# Fitting a nanobody to a glucose PTS component

A site that mixes arginines with small nonpolar side chains poses a chemical problem: a binder must exclude water from the greasy parts without leaving charges or backbone groups buried and unpaired. The target here, a sequence from the glucose-specific IIABC component of the PTS system of Enterobacterales, presented such a surface.

Target sequence: METQQLAALVVHSIGGADNLTKMTYCASRIRMQVRDASLLDRQALEAPEAIRAVLEVETPQCDTEYHLVVGPGNTRSLYQALTALTQK

Starting nanobody: EVQLVESGGGVVQPGGSLRLSCAASGFTFHKYDMSWVRQAPGKGPEWVSWIFSTRDITFYADSVKGRFTISRDNSKNTLYLQMNSLRPEDTALYYCARDNHYYPGFYFDYSSQGTLVTVSS

Computed backbone of the complex, before any changes:
């Protein structure tokens, strides 16, 4: 699955671009905060082989983040594709 | 002070095995994902394996899948890499690195000095 197709699947699976309130990445993960967590389809997010896990993480600032574990070397390209689909 | 101290490197024949250890101190080990990275002489760093902070969620580079196993013991603040079926191309300096998912960016914020693994007949 190409990176742009994967990004489109992610945006659809989180309930649309408007549900994404914050996004960053680290070495191995795309890190997202969402407006309404009930819109997340975790089964759909984990369906591509490229997304090995979807994790719910509490940050030190007491924010809830949802992490897509994609492994080192894949995060920047997916982040850029997601940014293109979600920024307006 | 964050410290990562690795051990277990050495010289081994092709087909042999080694187990690397990385002892962590100065931070809350179980809150951080960890990786093994290697650097062959004259080449850039190559990510080898990654493990989630508290559970057995792991990734491997394609070049080591099926041969290497990453693990951790959070009660001992220690990260491990079991390397089996070693090949000459696995020869490299191996170091452990802390994956800081609390900050943006594609980098590891702390790493060990490295232990040399040499695979030769």
């Amino acid at each position: 699955m190409e990176t742009q197709q994967l990004a489109a699947l992610v945006v659809h699976s989180i309930g649309g671009a408007d549900n994404l309130t914050k996004m960053t990445y680290c070495a191995s993960r795309i890190r997202m905060q969402v407006r309404d967590a009930s819109l997340l389809d975790r089964q759909a997010l984990e369906a591509p082989e490229a997304i090995r896990a979807v994790l719910e993480v509490e940050t030190p600032q007491c924010d809830t983040e949802y992490h897509l574990v994609v492994g080192p070397g894949n995060t920047r390209s997916l982040y850029q594709a997601l940014t293109a689909l979600t920024q307006k | 002070e964050v410290q990562l101290v690795e051990s277990g490197g050495g010289v081994v024949q092709p087909g042999g095995s080694l187990r690397l250890s990385c002892a962590a101190s100065g931070f809350t080990f179980h809150k951080y994902d960890m990786s093994w990275v290697r650097q062959a002489p004259g080449k850039g760093p190559e990510w080898v394996s990654w493990i989630f902070s508290t559970r057995d969620i792991t990734f491997y580079a394609d070049s080591v899948k099926g041969r290497f196993t990453i693990s951790r013991d959070n009660s001992k603040n220690t990260l491990y890499l079991q390397m089996n079926s070693l090949r000459p191309e696995d020869t490299a300096l191996y170091y452990c690195a802390r994956d800081n998912h609390y900050y943006p960016g594609f980098y590891f914020d702390y790493s060990s000095q490295g232990t040399l693994v040499t695979v030769s007949s």

All structures and effects on binding were computed, not measured, and reflect how a structure prediction model judged each interface. A script made each mutant from the best design so far, which also served as its comparison. Edits always refer to the binder, and numbering is sequential along each chain, not by an antibody scheme.

## The CDR3 loop and the CDR2 region

The first mutant carried P104D in CDR3, the binder's third variable loop. The starting design had no reliable docked arrangement, so the proline's partners were unknown. The edit was predicted to be beneficial and was kept. D104 rested against target T24 and formed a salt bridge with target R31, suggesting that a complementary charge helped to locate the loop.

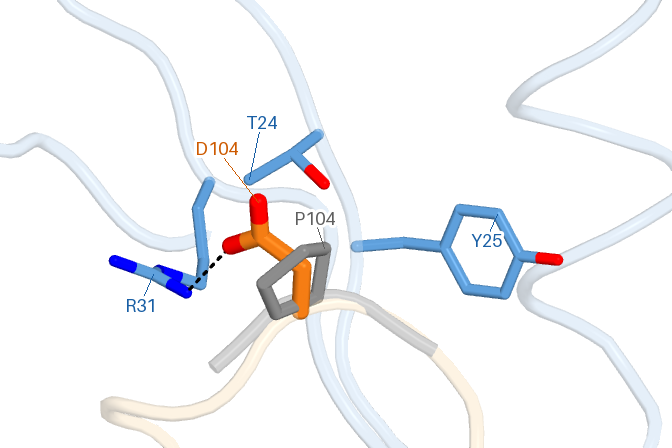
P104D beside target T24, Y25 and R31, with the old side chain in gray, the new one in orange and target residues in blue. Throughout, dashed lines are the polar contacts of just the one model drawn; the text goes by what most predictions agree on, which may be fewer bonds.

T58Q replaced a threonine that shared a backbone hydrogen bond with target R52. It was predicted to be neutral and was not kept. Q58 only grazed R52, so that bond probably contributed little.

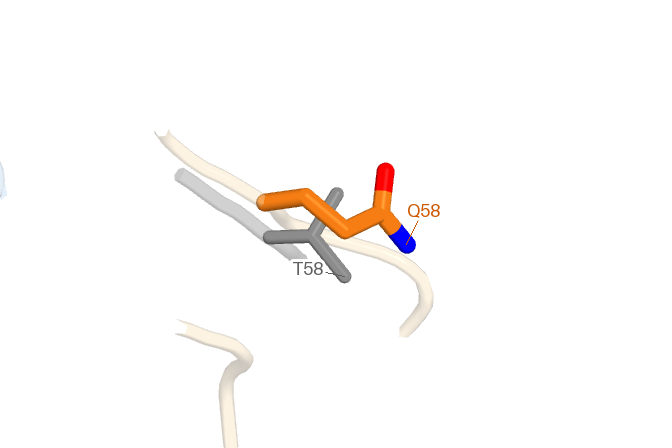
T58Q, with no target residue near enough to be drawn.

The next mutant combined F52M, D99Y, D104Q and G105L. Binder F52 had lain against target L55, D99 had hydrogen-bonded to target S28, D104 had engaged target T24 and R31, and G105 had paired its backbone with that of target Y25. The set was neutral in the calculation and was dropped. M52 met target R29 and V69, Y99 had no lasting partner, Q104 skimmed target C26, and the L105 backbone bonded to target A27. Neighboring contacts shifted too, so gains may have offset the lost polar interactions.

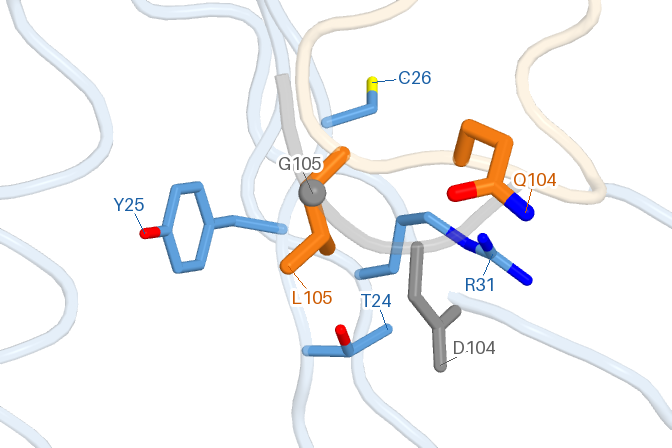
G105L and D104Q with target T24, Y25, C26 and R31.

F59S removed a ring that covered target R52, V70, G71 and P72. It made no appreciable difference in silico, and F59 stayed. Serine scarcely reached R52, while binder W50 and F52 picked up target G71 and V69, respectively. The ring was apparently dispensable, perhaps because its neighbors compensated.

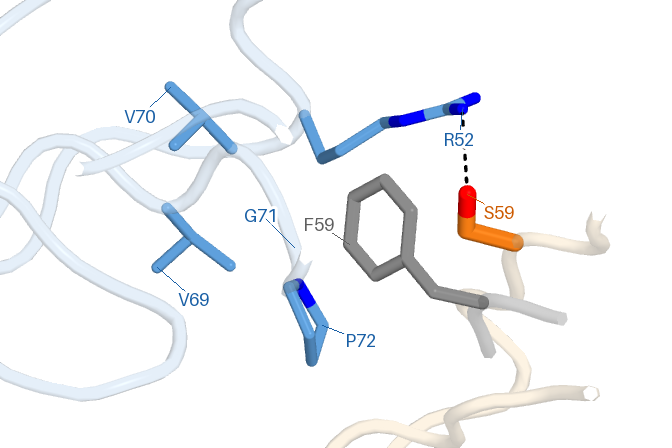
F59S with target R52, V69, V70, G71 and P72.

D33W and F59Y together changed an aspartate salt-bridged to target R29 and the same ring beside target R52. The pair was computed to be strongly unfavorable and was discarded. No dependable complex was modelled. Trading a charge pair for a bulky indole was a plausible cause, although the tyrosine could not be excluded.

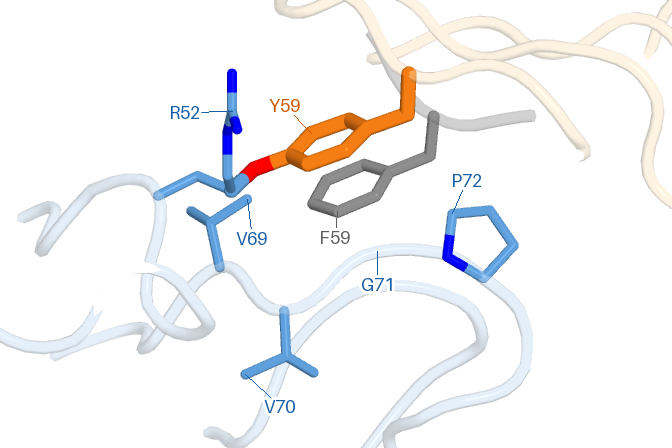
F59Y with target R52, V69, V70, G71 and P72.

F52M was then paired with Y102F. Binder F52 had touched target L55, while Y102 had lain against target T59 and P60 and made a backbone hydrogen bond with target R31. The calculation favored this mutant, and both edits were carried forward. Those contacts all survived, and F102 also reached target V57. Losing the hydroxyl may have suited this partly nonpolar patch, but neither edit was tested alone.

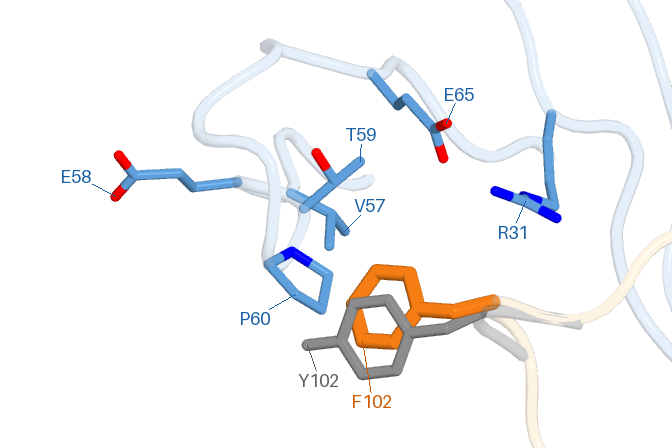
Y102F with target R31, V57, E58, T59, P60 and E65.

## The target loop at A27 and S28

D99S and F108M altered the binder's hydrogen bond to target S28 and its nonpolar contact with target A27, respectively. The mutant was predicted to be strongly deleterious and was set aside. S99 only brushed A27, and M108 made no persistent contact. A new backbone bond between binder G105 and target A27 evidently did not compensate.

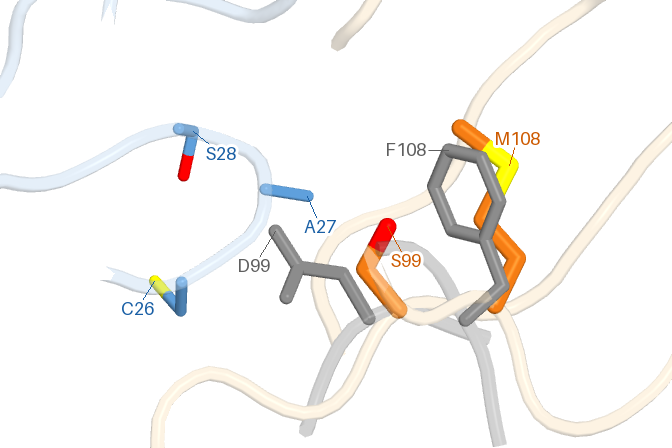
D99S and F108M with target C26, A27 and S28.

D99S alone again replaced the partner of target S28. It underperformed in silico, less severely than the pair, and was not kept. Serine had no stable contact, and binder F108 lost its hold on target A27. In this background, the aspartate may have helped to seat nearby residues.

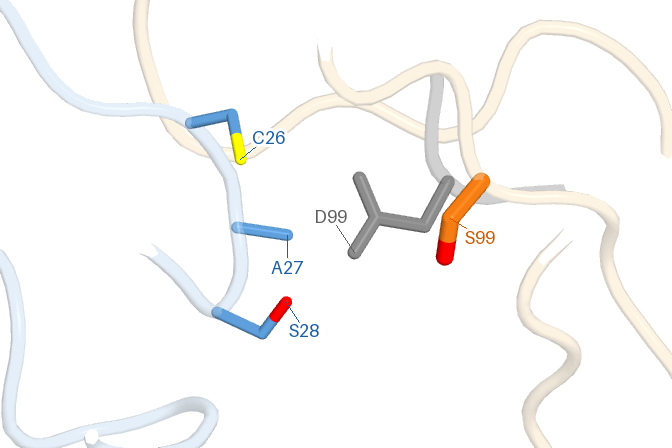
D99S with target C26, A27 and S28.

D99R exchanged the same hydrogen-bonding aspartate for a long cation. It was strongly disfavored by the calculation, so D99 remained. R99 found no regular partner, and binder W50, M52 and H101 lost or swapped contacts. Its bulk, or its positive charge near an arginine-bearing surface, could have disturbed the fit.

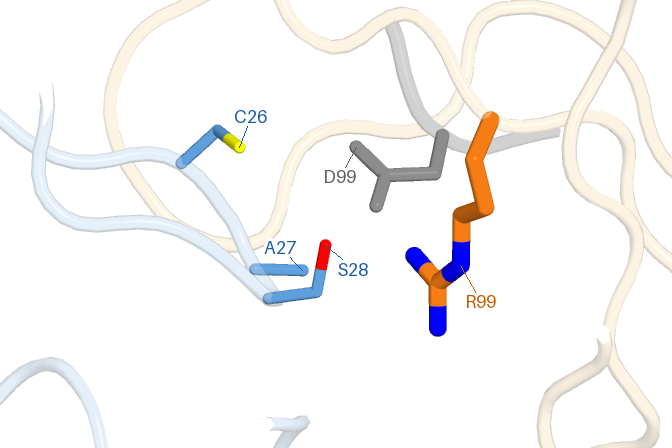
D99R with target C26, A27 and S28.

## The target face around R29 and V69

W50S, H101P, Y103K and F108M were introduced together. Binder W50 had covered target S28, V69 and P72, and H101 had touched target C26, R29 and H67, with a backbone hydrogen bond to R31. Y103 had skimmed target Y25, C26 and R31, and F108 had rested on target A27. The combination was computed to be favorable and became the best design so far.

The new residues touched little: S50 kept target P72, while P101, K103 and M108 made only glancing contacts. Elsewhere, binder M52 moved from target L55 to S28 and V69, binder S53 gained a hydrogen bond to target R29, and binder F102 lost its bond to target R31. The benefit may have come from this resettling, though the mutant alone could not assign it to any one edit.

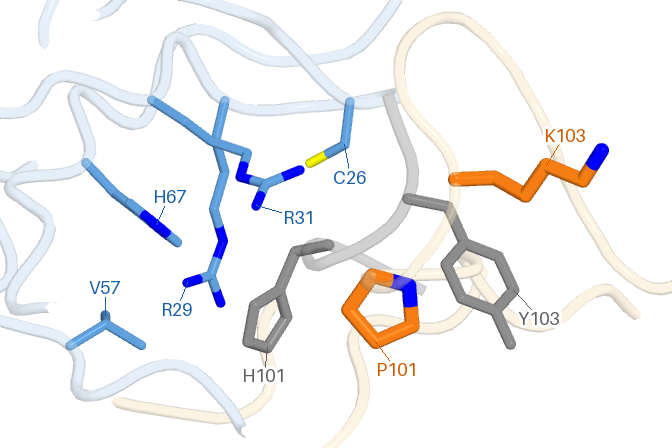
H101P and Y103K with target C26, R29, R31, V57 and H67.

D33Y and P101W replaced the salt-bridge partner of target R29 and a proline lightly touching target R31. The mutant underperformed badly in silico and was dropped. It gave no trustworthy pose, like the earlier mutant with an aromatic residue at binder position 33. This pointed to the salt bridge, although both cases included another edit.

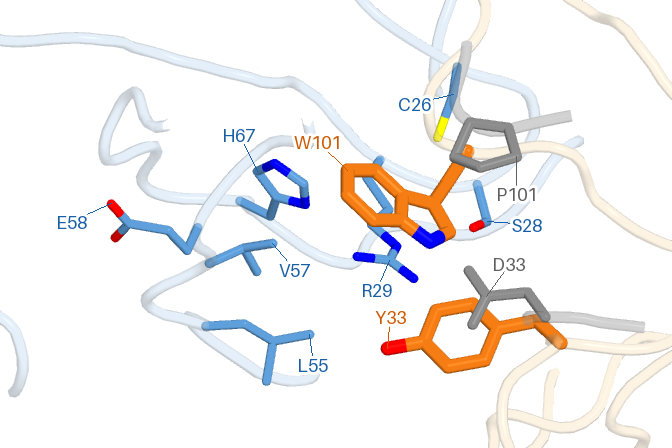
P101W and D33Y with target C26, S28, R29, L55, V57, E58 and H67.

S50W restored tryptophan where serine touched target P72. The reversal was predicted to be deleterious, and S50 stayed. W50 reclaimed target S28 and V69, binder M52 returned to target L55, and binder S53 lost its bond to target R29. The small serine therefore seemed useful for the room it left its neighbors.

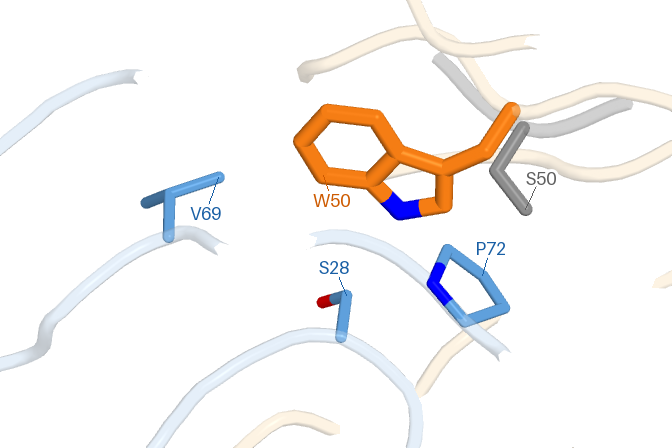
S50W with target S28, V69 and P72.

Another mutant combined S50Y, F59E, F102L and F106D. Binder S50 had contacted target P72, F59 had spanned target R52 and V69 through P72, F102 had met target P60, and F106 had met target A27. The calculation strongly disfavored the set, and it was discarded. Y50 occupied the same patch as tryptophan had, and binder S53 again lost target R29. E59 formed a salt bridge with target R52, L102 made a backbone bond with target R31, and D106 hardly reached A27. Crowding at position 50 and the loss of aromatic surface elsewhere may have outweighed the new polar contacts.

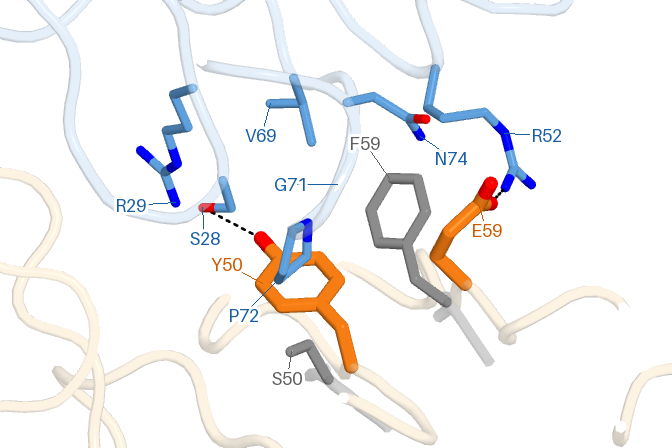
F59E and S50Y with target S28, R29, R52, V69, G71, P72 and N74.

S50W was next combined with D104E. The serine had touched target P72, while the aspartate had hydrogen-bonded to target T24 and paired with target R31. This mutant was computed to be unfavorable and was not kept. E104 retained the T24 bond and met target Y25 but lost the salt bridge, and W50 displaced its neighbors as before. Because S50W alone had a similar outcome, the cost of the longer acid, if any, was unclear.

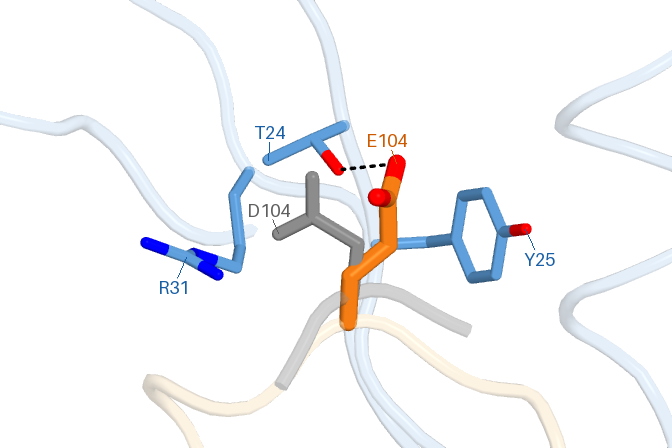
D104E with target T24, Y25 and R31.

## The edge at target R52

F59I put a smaller, branched side chain in place of the ring spanning target R52 and V69 through P72. It outperformed the best design so far in silico and was adopted. I59 touched only R52, and binder S50, I57 and T58 lost contacts along that edge. In exchange, binder M52 reached target R29, while binder T54 hydrogen-bonded to R29 and leaned on target L55. Isoleucine may have let CDR2 settle toward R29 while retaining packing that serine, neutral in an earlier background, could not supply.

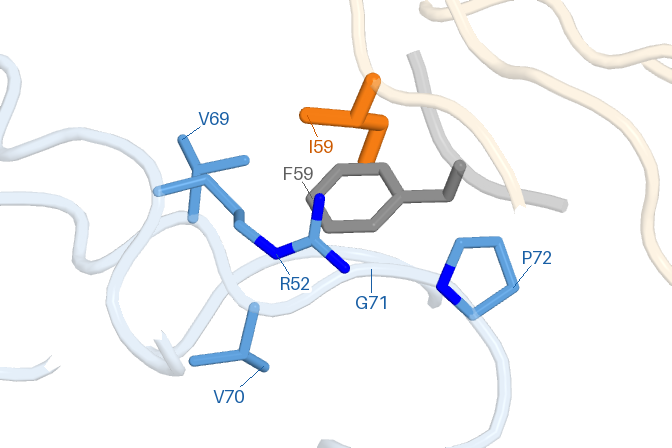
F59I with target R52, V69, V70, G71 and P72.

## The target segment from A27 to R31

D99S was tried in this new setting, where the aspartate lay against target A27 and hydrogen-bonded to its backbone. The edit was predicted to be neutral, and D99 was retained. S99 made only marginal contact with A27. The same edit had been disfavored when D99 bonded to target S28, so the aspartate's value appeared to depend on its surroundings.

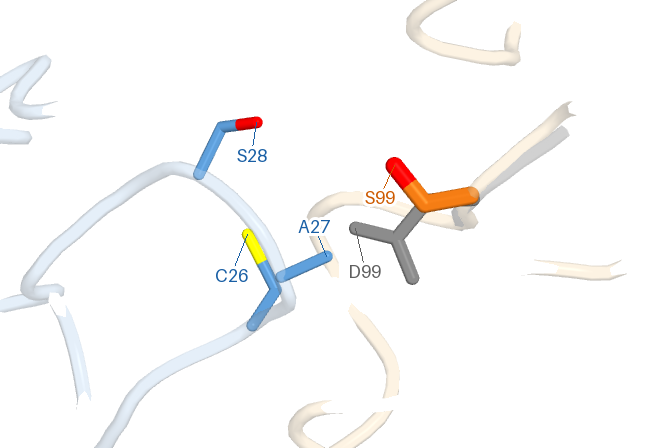
D99S with target C26, A27 and S28.

P101H and K103Y restored the starting residues at both positions. By now P101 rested on target R29 and made a backbone hydrogen bond with target R31, while K103 grazed target Y25, C26 and R31. The pair was predicted to be strongly deleterious and was rejected. H101 kept the proline's contacts and gained target H67, which binder F102 lost, and Y103 remained peripheral. These small shifts did not explain so large an effect.

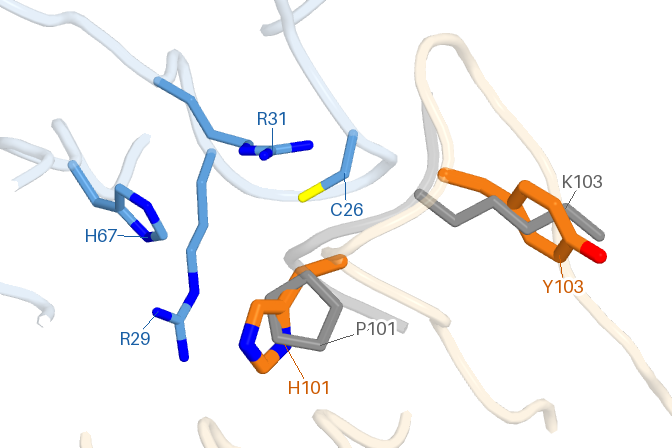
P101H and K103Y with target C26, R29, R31 and H67.

P101D changed only the proline beside target R29 and R31. It was computed to be highly unfavorable, and P101 stayed. D101 kept the backbone bond but formed no salt bridge with either arginine. Binder M52 lost target R29, and binder F102 lost target V57 and its bond to R31. Proline's restricted backbone may have held CDR3 in a useful shape, which would also fit the mutants carrying histidine or tryptophan here.

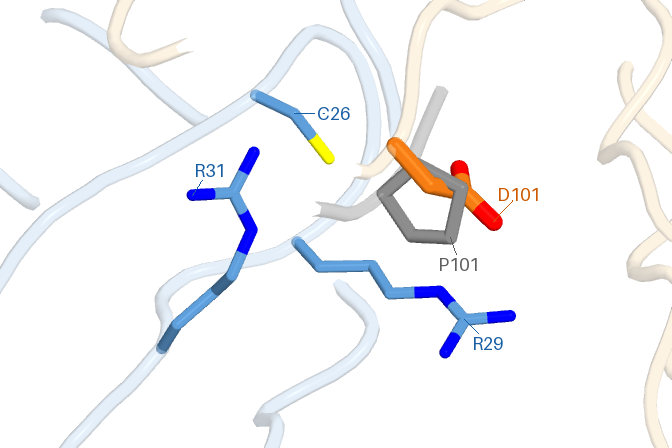
P101D with target C26, R29 and R31.

M52V shortened a side chain that stretched across target S28, R29 and V69. The calculation disfavored it, and M52 was retained. Valine reached only V69, suggesting that methionine's length and flexibility let it span this patch.

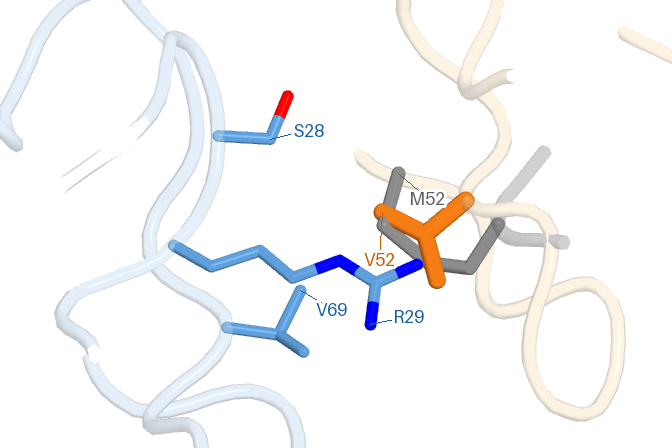
M52V with target S28, R29 and V69.

## The interface as a whole

The best design overall carried W50S, F52M, F59I, H101P, Y102F, Y103K, P104D and F108M. It far outperformed the starting nanobody in silico, and its interface was predicted with confidence.

Final sequence: EVQLVESGGGVVQPGGSLRLSCAASGFTFHKYDMSWVRQAPGKGPEWVSSIMSTRDITIYADSVKGRFTISRDNSKNTLYLQMNSLRPEDTALYYCARDNPFKDGFYMDYSSQGTLVTVSS

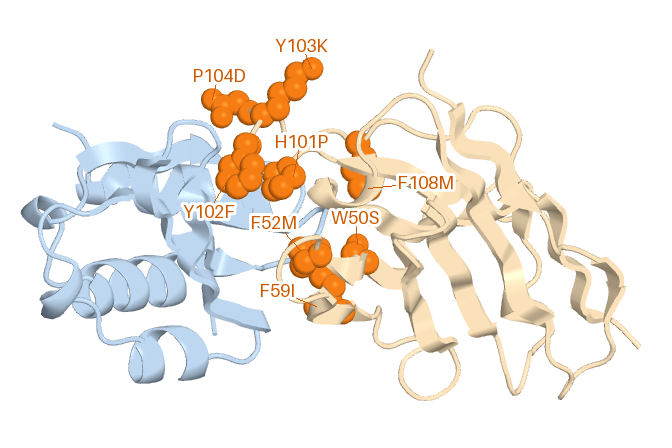
The final complex, with the target in pale blue, the binder in pale orange and side chains that differ from the start as orange spheres.

The predictions favored a binder that gave target R29 and R31 both acidic partners and nonpolar cover. Binder D33 paired with R29, supported by hydrogen bonds from S53 and T54 and by a long, flexible M52. Binder D104 paired with R31, beside a proline at 101 and a phenylalanine at 102 that extended to target V57, T59, P60 and H67. Binder D99, G105 and M108 gathered around target A27, although serine could stand in at 99 in the final setting. At the margins, binder F106 covered target Y25, T75 and R76, and binder W47 met target P72.

The calculations also preferred a small residue at binder position 50 and a compact hydrophobic one at 59, even though larger rings touched more of the target. They argued against bulk at 50, a short branched residue at 52, arginine at 99 and replacement of the proline at 101. Less directly, they also argued against trading the aspartate at 33 for an aromatic ring.